Interviewer: How does the starting minibinder sit on its target, a bacterial ribulose-phosphate 3-epimerase?

The target sequence is MRKEYDVRKIKLSPSVFAADLGELKNQIKELEESNVELLHVDVMDGHFVERMAFGADHIRALKSMTDIPLDVHLMIECPEVHIDSIAEAGADIITIHQESTARVLSCLHKIRNRGIRAGIVLSPGTPEETIKYLLDDVDMILLMSVNPGEGGQHFLNSTVEKIRNVRAMIGDRDIDLEVDGSIDHETIKPCYEAGANVFVSGGYLFKNIKENTEALRKAVR

The starting binder is MPLTFDDLNDALNDAPLLDEFERQLEELEREYRAEGDDESLAMVEIFRRQLRGWRAYSAARRS

Folding the sequences together gives this model.
């Protein structure tokens, strides 16, 4: 019997927030050898989220170190004033939080007008219906399965239903559906089955890049 | 011992731990410079500058 063609090709986007600065070049080489599709860069301003991380200079430095496309997640207030500098630094995808600005559509257009893939992010408490009029203006939708910018969290099971609902809203559109937050070889499976195809993994993946990348892919094969 | 952004964020309000991390970053900078690993060196230098700004910002809030 023929295997059903609805087996979705996945993309892995390891989060550099978990990378070891003392082994940085070696870890990037391992990611390249593992054929990861994206590299997830969390930009945090200490205002939208409590943590602070990465900025345009870090993105520029990463871009010089690897050809892996940069999946930049803006966890910042007023993203509209930062899009140009993040784009100039070398971002290949820029995702912004629906909750971060009243000017969401304008930001998505600004990103796309620079030839960069644009995306929208939903925090756990934000209903998926809030993006129903944005579907023609995004290339990616990121659903957070943990509170953004906080450590030590467990996967929120309510995310699975949201993934399913958003996949139905996407329909036949060419939009990547990404999940970020406590993704490991167990939590990836219900997300994939619900319709996600892009997965962010940090601490789990970096614990053993080659083995855990393969474990993630096997869990959804 | 790994030096990640996650670890350094946890240290921002722990001055002795942050001082230790800055010493480790200084050692990494010297090692990368000696090895000629300009790409890793650039990342460490950027992070060190950002940490000094975060430390100064944090100290101003406590006063």
């Amino acid at each position: 019997m023929r295997k059903e063609y609805d087996v979705r090709k996945i993309k892995l986007s390891p989060s550099v927030f978990a990378a070891d600065l003392g082994e940085l070049k070696n870890q990037i080489k391992e990611l390249e050898e593992s054929n990861v599709e994206l590299l997830h860069v969390d930009v945090m301003d200490g205002h939208f989220v409590e943590r602070m991380a990465f900025g345009a200079d870090h993105i520029r430095a990463l871009k010089s170190m690897t050809d892996i496309p940069l999946d930049v997640h803006l966890m910042i207030e007023c993203p509209e004033v930062h899009i140009d500098s993040i784009a100039e630094a070398g971002a290949d995808i820029i995702t912004i939080h629906q909750e971060s600005t009243a000017r969401v559509l304008s930001c998505l257009h600004k990103i796309r007008n620079r030839g960069i893939r644009a995306g929208i992010v939903l925090s756990p408490g934000t209903p998926e219906e809030t993006i129903k009029y944005l579907l023609d203006d995004v290339d990616m939708i990121l659903l957070m399965s943990v509170n953004p910018g906080e450590g030590g969290q467990h996967f929120l099971n309510s995310t699975v239903e949201k993934i399913r609902n958003v996949r139905a809203m996407i329909g036949d559109r060419d939009i990547d559906l990404e999940v970020d937050g406590s993704i490991d070889h167990e939590t990836i499976k219900p997300c994939y089955e619900a319709g996600a195809n892009v997965f962010v993994s940090g601490g789990y993946l970096f614990k053993n890049i080659k083995e855990n990348t393969e474990a993630l892919r096997k869990a959804v094969r | 011992m790994p030096l990640t952004f996650d670890d350094l964020n946890d240290a921002l309000n722990d001055a002795p731990l942050l001082d230790e991390f800055e010493r480790q970053l200084e050692e990494l900078e010297r090692e990368y410079r000696a090895e000629g690993d300009d790409e890793s060196l650039a990342m460490v230098e950027i992070f060190r500058r950002q940490l000094r700004g975060w430390r100064a910002y944090s100290a101003a809030r406590r006063s």

Designer: Its opening loop and first helix lie against target residues F17 to L21 and R51 to F54. Its second helix touches target L21 and G22, and its third sets M43 among target L24, H58, A61 and L62. All structures and outcomes here come from computational prediction of the interface, not from measurement.

Interviewer: What does a candidate with D6->Y and N9->M do?

Designer: The pair is predicted to be neutral. Position 6 loses its salt bridge to target R51 but gains a backbone hydrogen bond with F17. M9 trades a hydrogen bond to target M52 for wider packing. Gains and losses may cancel, and the start remains the incumbent, our best so far.

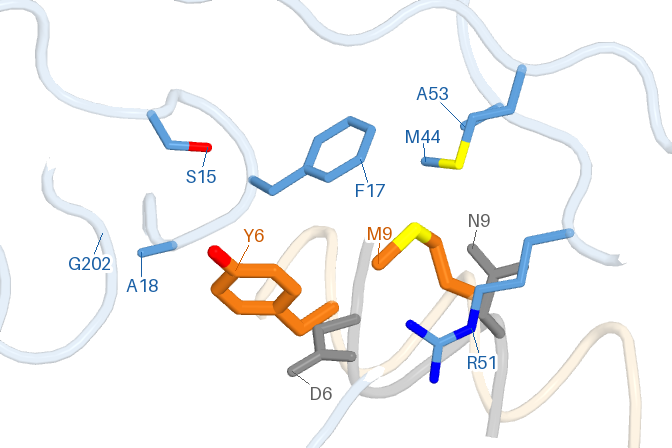
D6->Y and N9->M near target F17, M44 and R51, with old side chains gray, new ones orange and target residues blue. Only one of the repeated predictions is pictured each time, with dashes for its possible hydrogen bonds; the description keeps to bonds found in a majority of the models.

Interviewer: And Y32->L, in the second helix?

Designer: It ranks about level. Leucine drops tyrosine's hydrogen bonds to the backbone of target L21 and G22, so those seem dispensable.

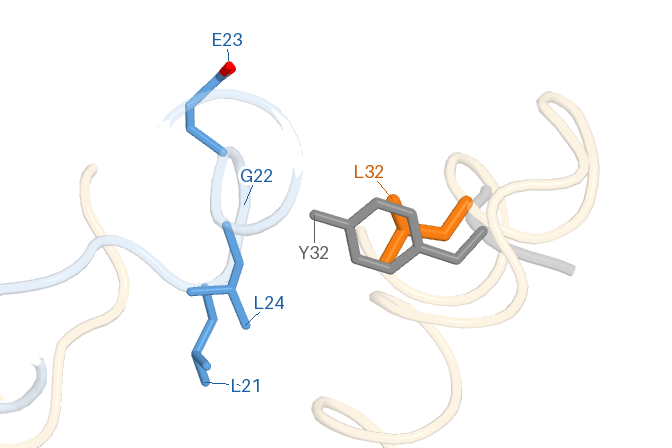
Y32->L beside target L21 and G22.

Interviewer: What about F5->H with D6->E?

Designer: This candidate comes out ahead in the prediction and becomes the incumbent. H5 keeps target F17 and F54 as packing partners, E6 lacks the old R51 salt bridge, and both form backbone hydrogen bonds with F17. Similar bonds appear in the neutral first candidate, so they are not a full explanation, and neither mutation can take sole credit.

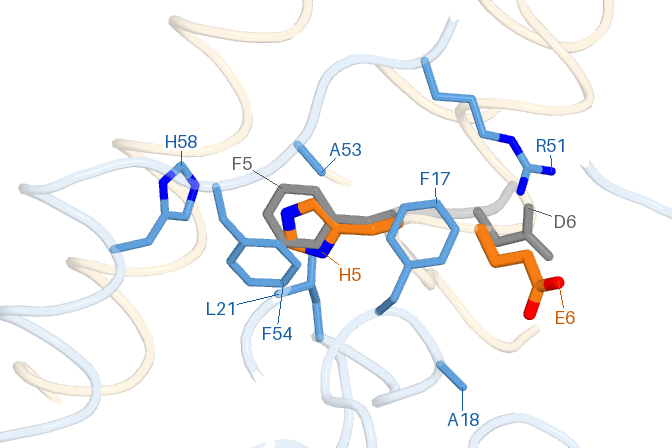
F5->H and D6->E near target F17, R51 and F54.

Interviewer: How does Q50->F fare, in the third helix?

Designer: It is predicted to strengthen binding and is carried forward. In the incumbent, glutamine rests against target A53. Phenylalanine instead meets target M52 and F54, and binder I46 and F47 now reach F54 too. The ring probably completes a hydrophobic cluster.

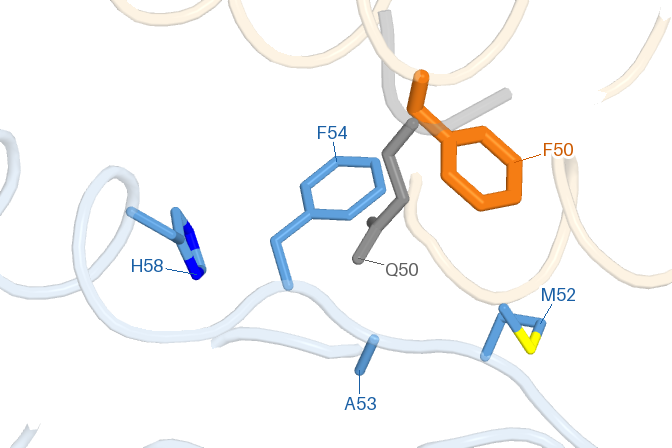
Q50->F near target M52, A53 and F54.

Interviewer: What if E39->Q removes a charge?

Designer: The prediction hardly moves. Glutamine still lies against target K25 and M65, exchanging a salt bridge with K25 for a hydrogen bond to the S64 backbone, apparently an even trade.

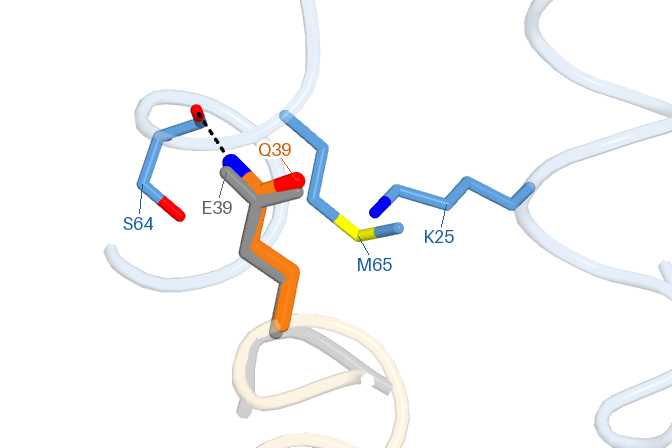
E39->Q with target K25, S64 and M65.

Interviewer: And F47->Y together with F50->I?

Designer: They rank far lower. Y47 keeps target L21, but I50 loses M52, and binder positions 46, 47 and 50 all exchange target F54 for H58. Breaking up that cluster is the likely cost, though the added hydroxyl and the lost ring can't be judged separately.

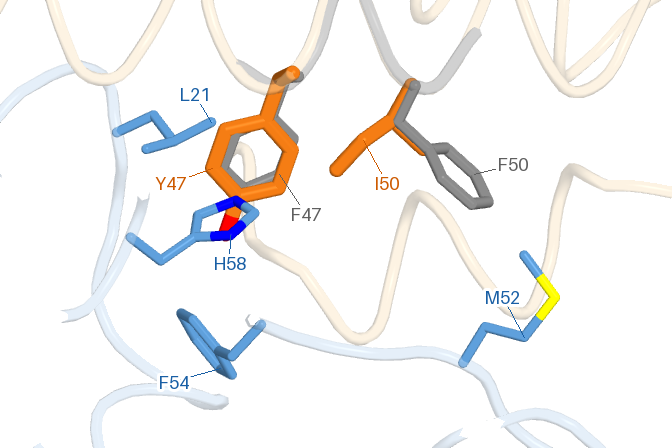
F47->Y and F50->I near target L21, M52, F54 and H58.

Interviewer: What does H5->Q do?

Designer: It is predicted to be beneficial, giving a new incumbent. Glutamine keeps the backbone bond with target F17 and the packing on F17 and F54, while releasing A53 and H58. Binder E6 regains its backbone bond to F17, and binder I46 and W54 pick up target H58 and M52. A flexible side chain may let its neighbors settle better than a ring does.

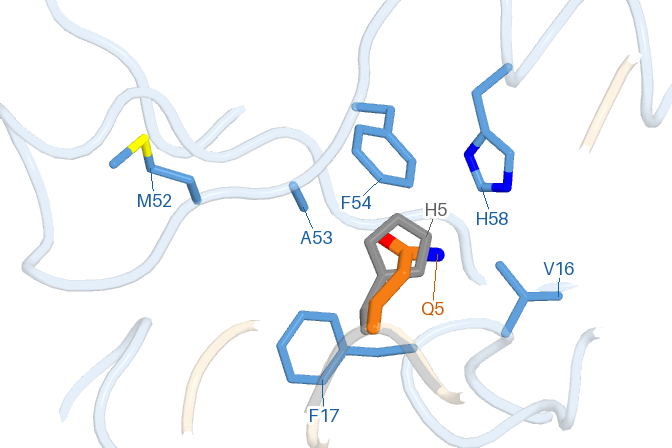
H5->Q near target F17, A53, F54 and H58.

Interviewer: How about E39->Q combined with A56->E?

Designer: The combination is neutral in the prediction. Q39 again swaps the bridge to target K25 for a backbone bond at S64, and position 56 has no lasting contact either way.

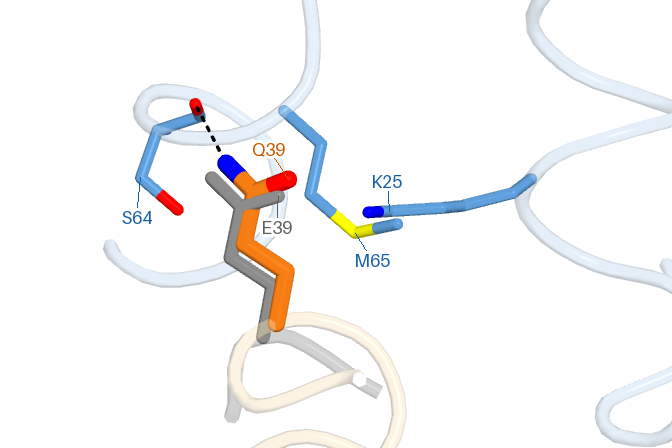
E39->Q beside target K25, S64 and M65.

Interviewer: What happens with a larger residue, S40->H?

Designer: It comes out about even. Serine only grazes the target, whereas histidine packs against L24, K25 and M65 and hydrogen-bonds to the K25 backbone. Binder D37 and E39 lose their packing on K25, and Y32 its bond to target G22, perhaps offsetting the gain.

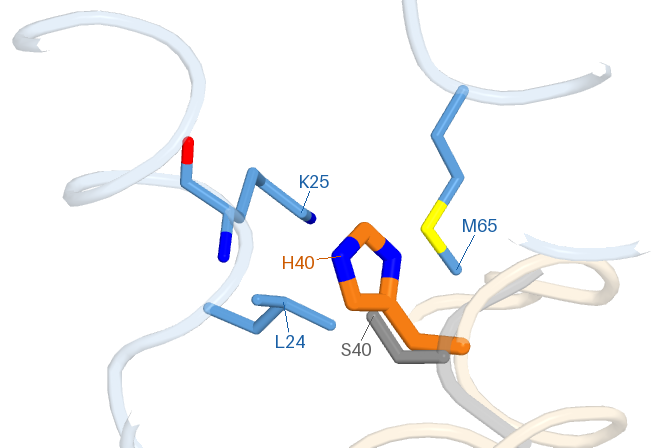
S40->H among target L24, K25 and M65.

Interviewer: And A56->E alone?

Designer: It is predicted to be neutral too. Neither side chain holds onto the target, so the added charge has no evident partner there.

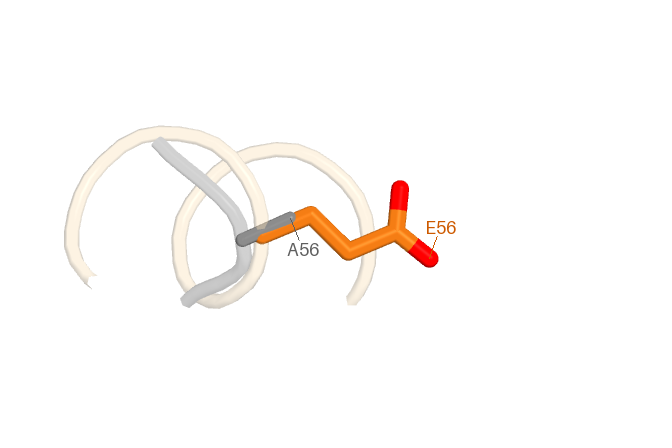
A56->E, with no target residue near enough to draw.

Interviewer: What about A15->P, in the second helix?

Designer: It ranks alongside the incumbent. Proline can disrupt a helix, but seems tolerated here, and neither residue engages the target.

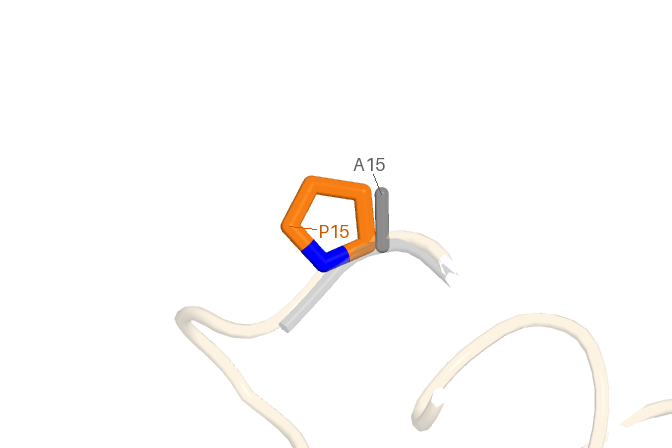
A15->P, with no target residue close enough to show.

Interviewer: Does D7->E change anything?

Designer: Predicted binding is about the same. This first-helix residue gets longer and keeps its charge, still without a stable target contact.

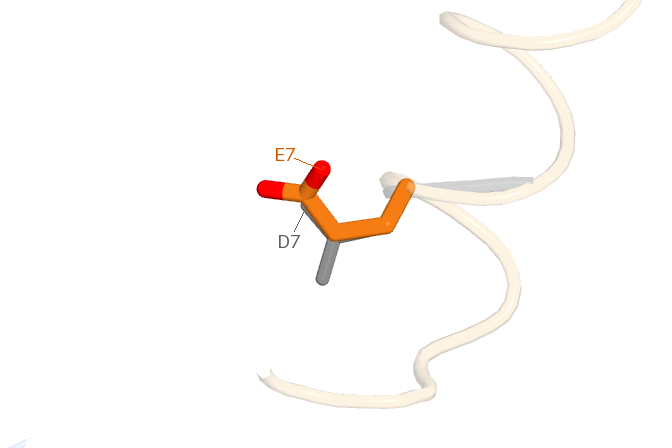
D7->E, with no target residue within drawing range.

Interviewer: How do P2->G and M43->R fare together?

Designer: They come out far behind in the prediction. Position 2 only brushes target D20 before and after. Arginine hydrogen-bonds to target H58 and reaches M65, but loses methionine's contacts with L21 and L62, while binder E39 loses its bridge to target K25. A charge among leucines is the likelier problem, though this pair can't establish that.

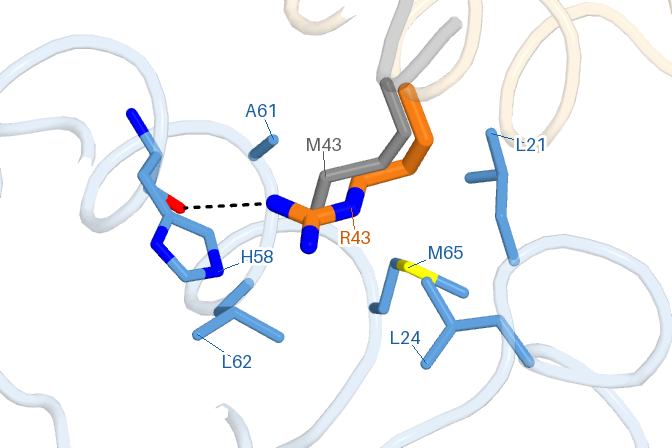
M43->R among target L21, L24, H58 and L62.

Interviewer: And E35->A, in the second helix?

Designer: It is predicted to be neutral. Neither residue has a regular partner on the target, so little seems to depend on that charge.

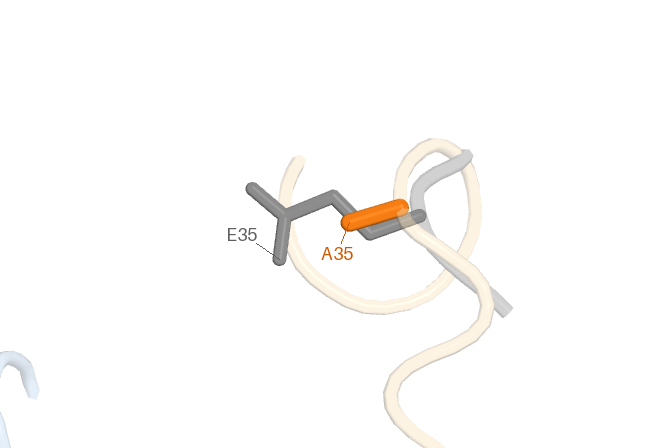
E35->A, with no target residue near enough to appear.

Interviewer: What does M43->R do by itself?

Designer: It is predicted to be strongly deleterious. Methionine nestles among target L21, L24, H58, A61 and L62, while the arginine candidate can't be placed reliably. This mutation alone suffices for a large drop, probably because burying its charge is costly.

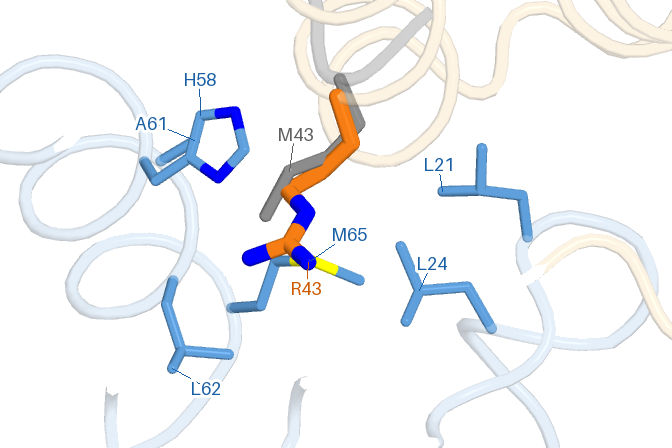
M43->R near target L21, L24, A61 and L62.

Interviewer: What about L3->Y, in the opening loop?

Designer: It ranks lower. Tyrosine keeps the backbone hydrogen bonds to target D20 and L21. Binder E39 stops packing against target K25, but that also happens with the neutral S40->H, so the contacts don't explain the drop.

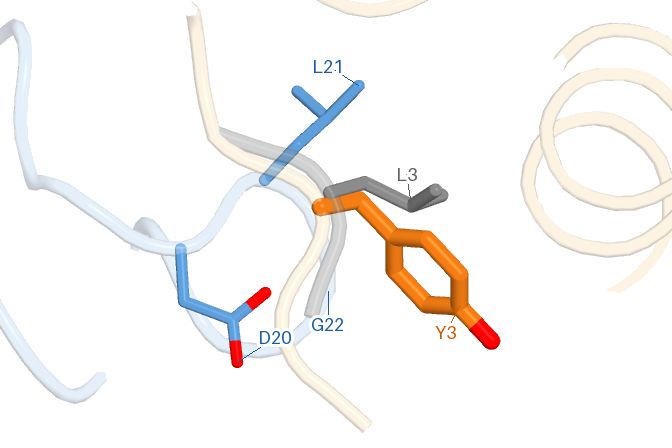
L3->Y beside target D20, L21 and G22.

Interviewer: And L8->E, in the first helix?

Designer: It is predicted to weaken binding greatly. Leucine lies against target F54, and with glutamate the binder's placement becomes uncertain. A carboxylate plausibly disrupts the hydrophobic cluster, or the binder's own core.

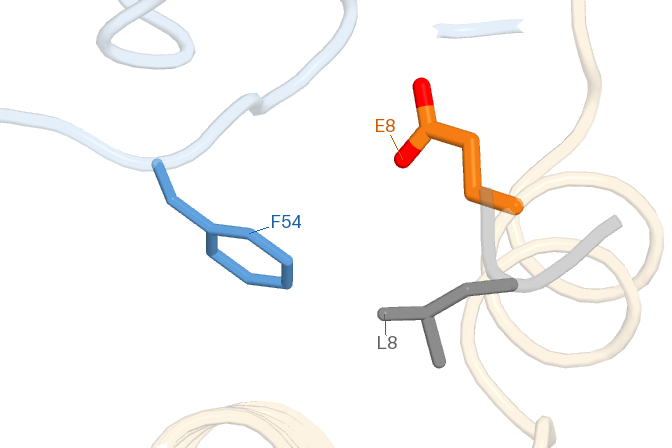
L8->E, overlaid on the incumbent's pose, beside target F54.

Interviewer: How about T4->D with R49->E?

Designer: That candidate comes out behind in the prediction. D4 keeps target A18 but loses A19 and D20, and E49 forfeits arginine's salt bridge to target D57. Both put negative charge near a target aspartate, so either could contribute.

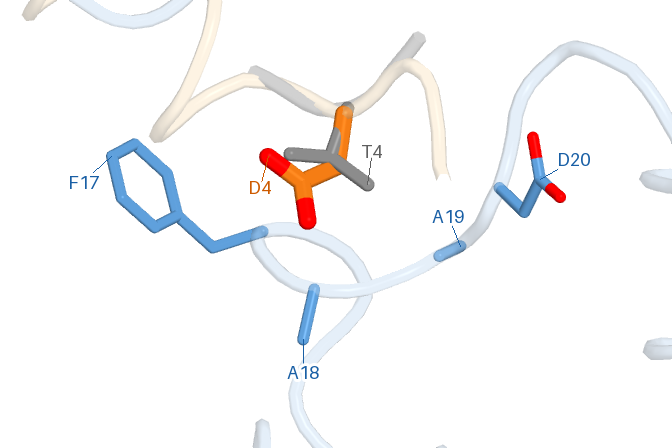
T4->D near target A18, A19 and D20.

Interviewer: Which design ranks highest overall?

Designer: The one carrying F5->Q, D6->E and Q50->F. It ranks far above the start, with a confidently predicted interface.

Its sequence is MPLTQEDLNDALNDAPLLDEFERQLEELEREYRAEGDDESLAMVEIFRRFLRGWRAYSAARRS

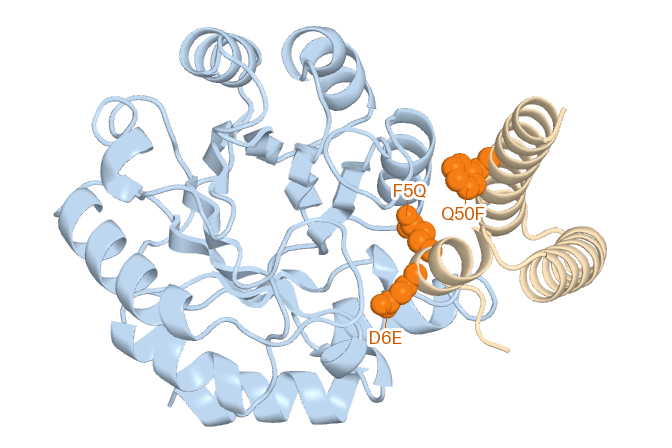
The final complex, with target pale blue, binder pale orange and side chains that differ from the start as orange spheres.

Interviewer: So what does this target want from a binder?

Designer: The predictions favor nonpolar side chains on two patches. Binder L8, I46, F47 and F50 gather around target F54, with phenylalanine preferred over glutamine at 50. Binder M43 fills the site lined by target L21, L24 and L62.

They also favor backbone hydrogen bonds from binder positions 3, 5 and 6 to target D20, L21 and F17, with leucine over tyrosine at 3 and glutamine over histidine at 5. T4 and R49, which pairs with target D57, are best kept. Binder positions 7, 15, 32, 35, 39, 40 and 56 tolerate the substitutions tried, without gain.

Above all, the predictions disfavor glutamate at 8, arginine at 43, and replacing the phenylalanines at 47 and 50 with tyrosine and isoleucine together.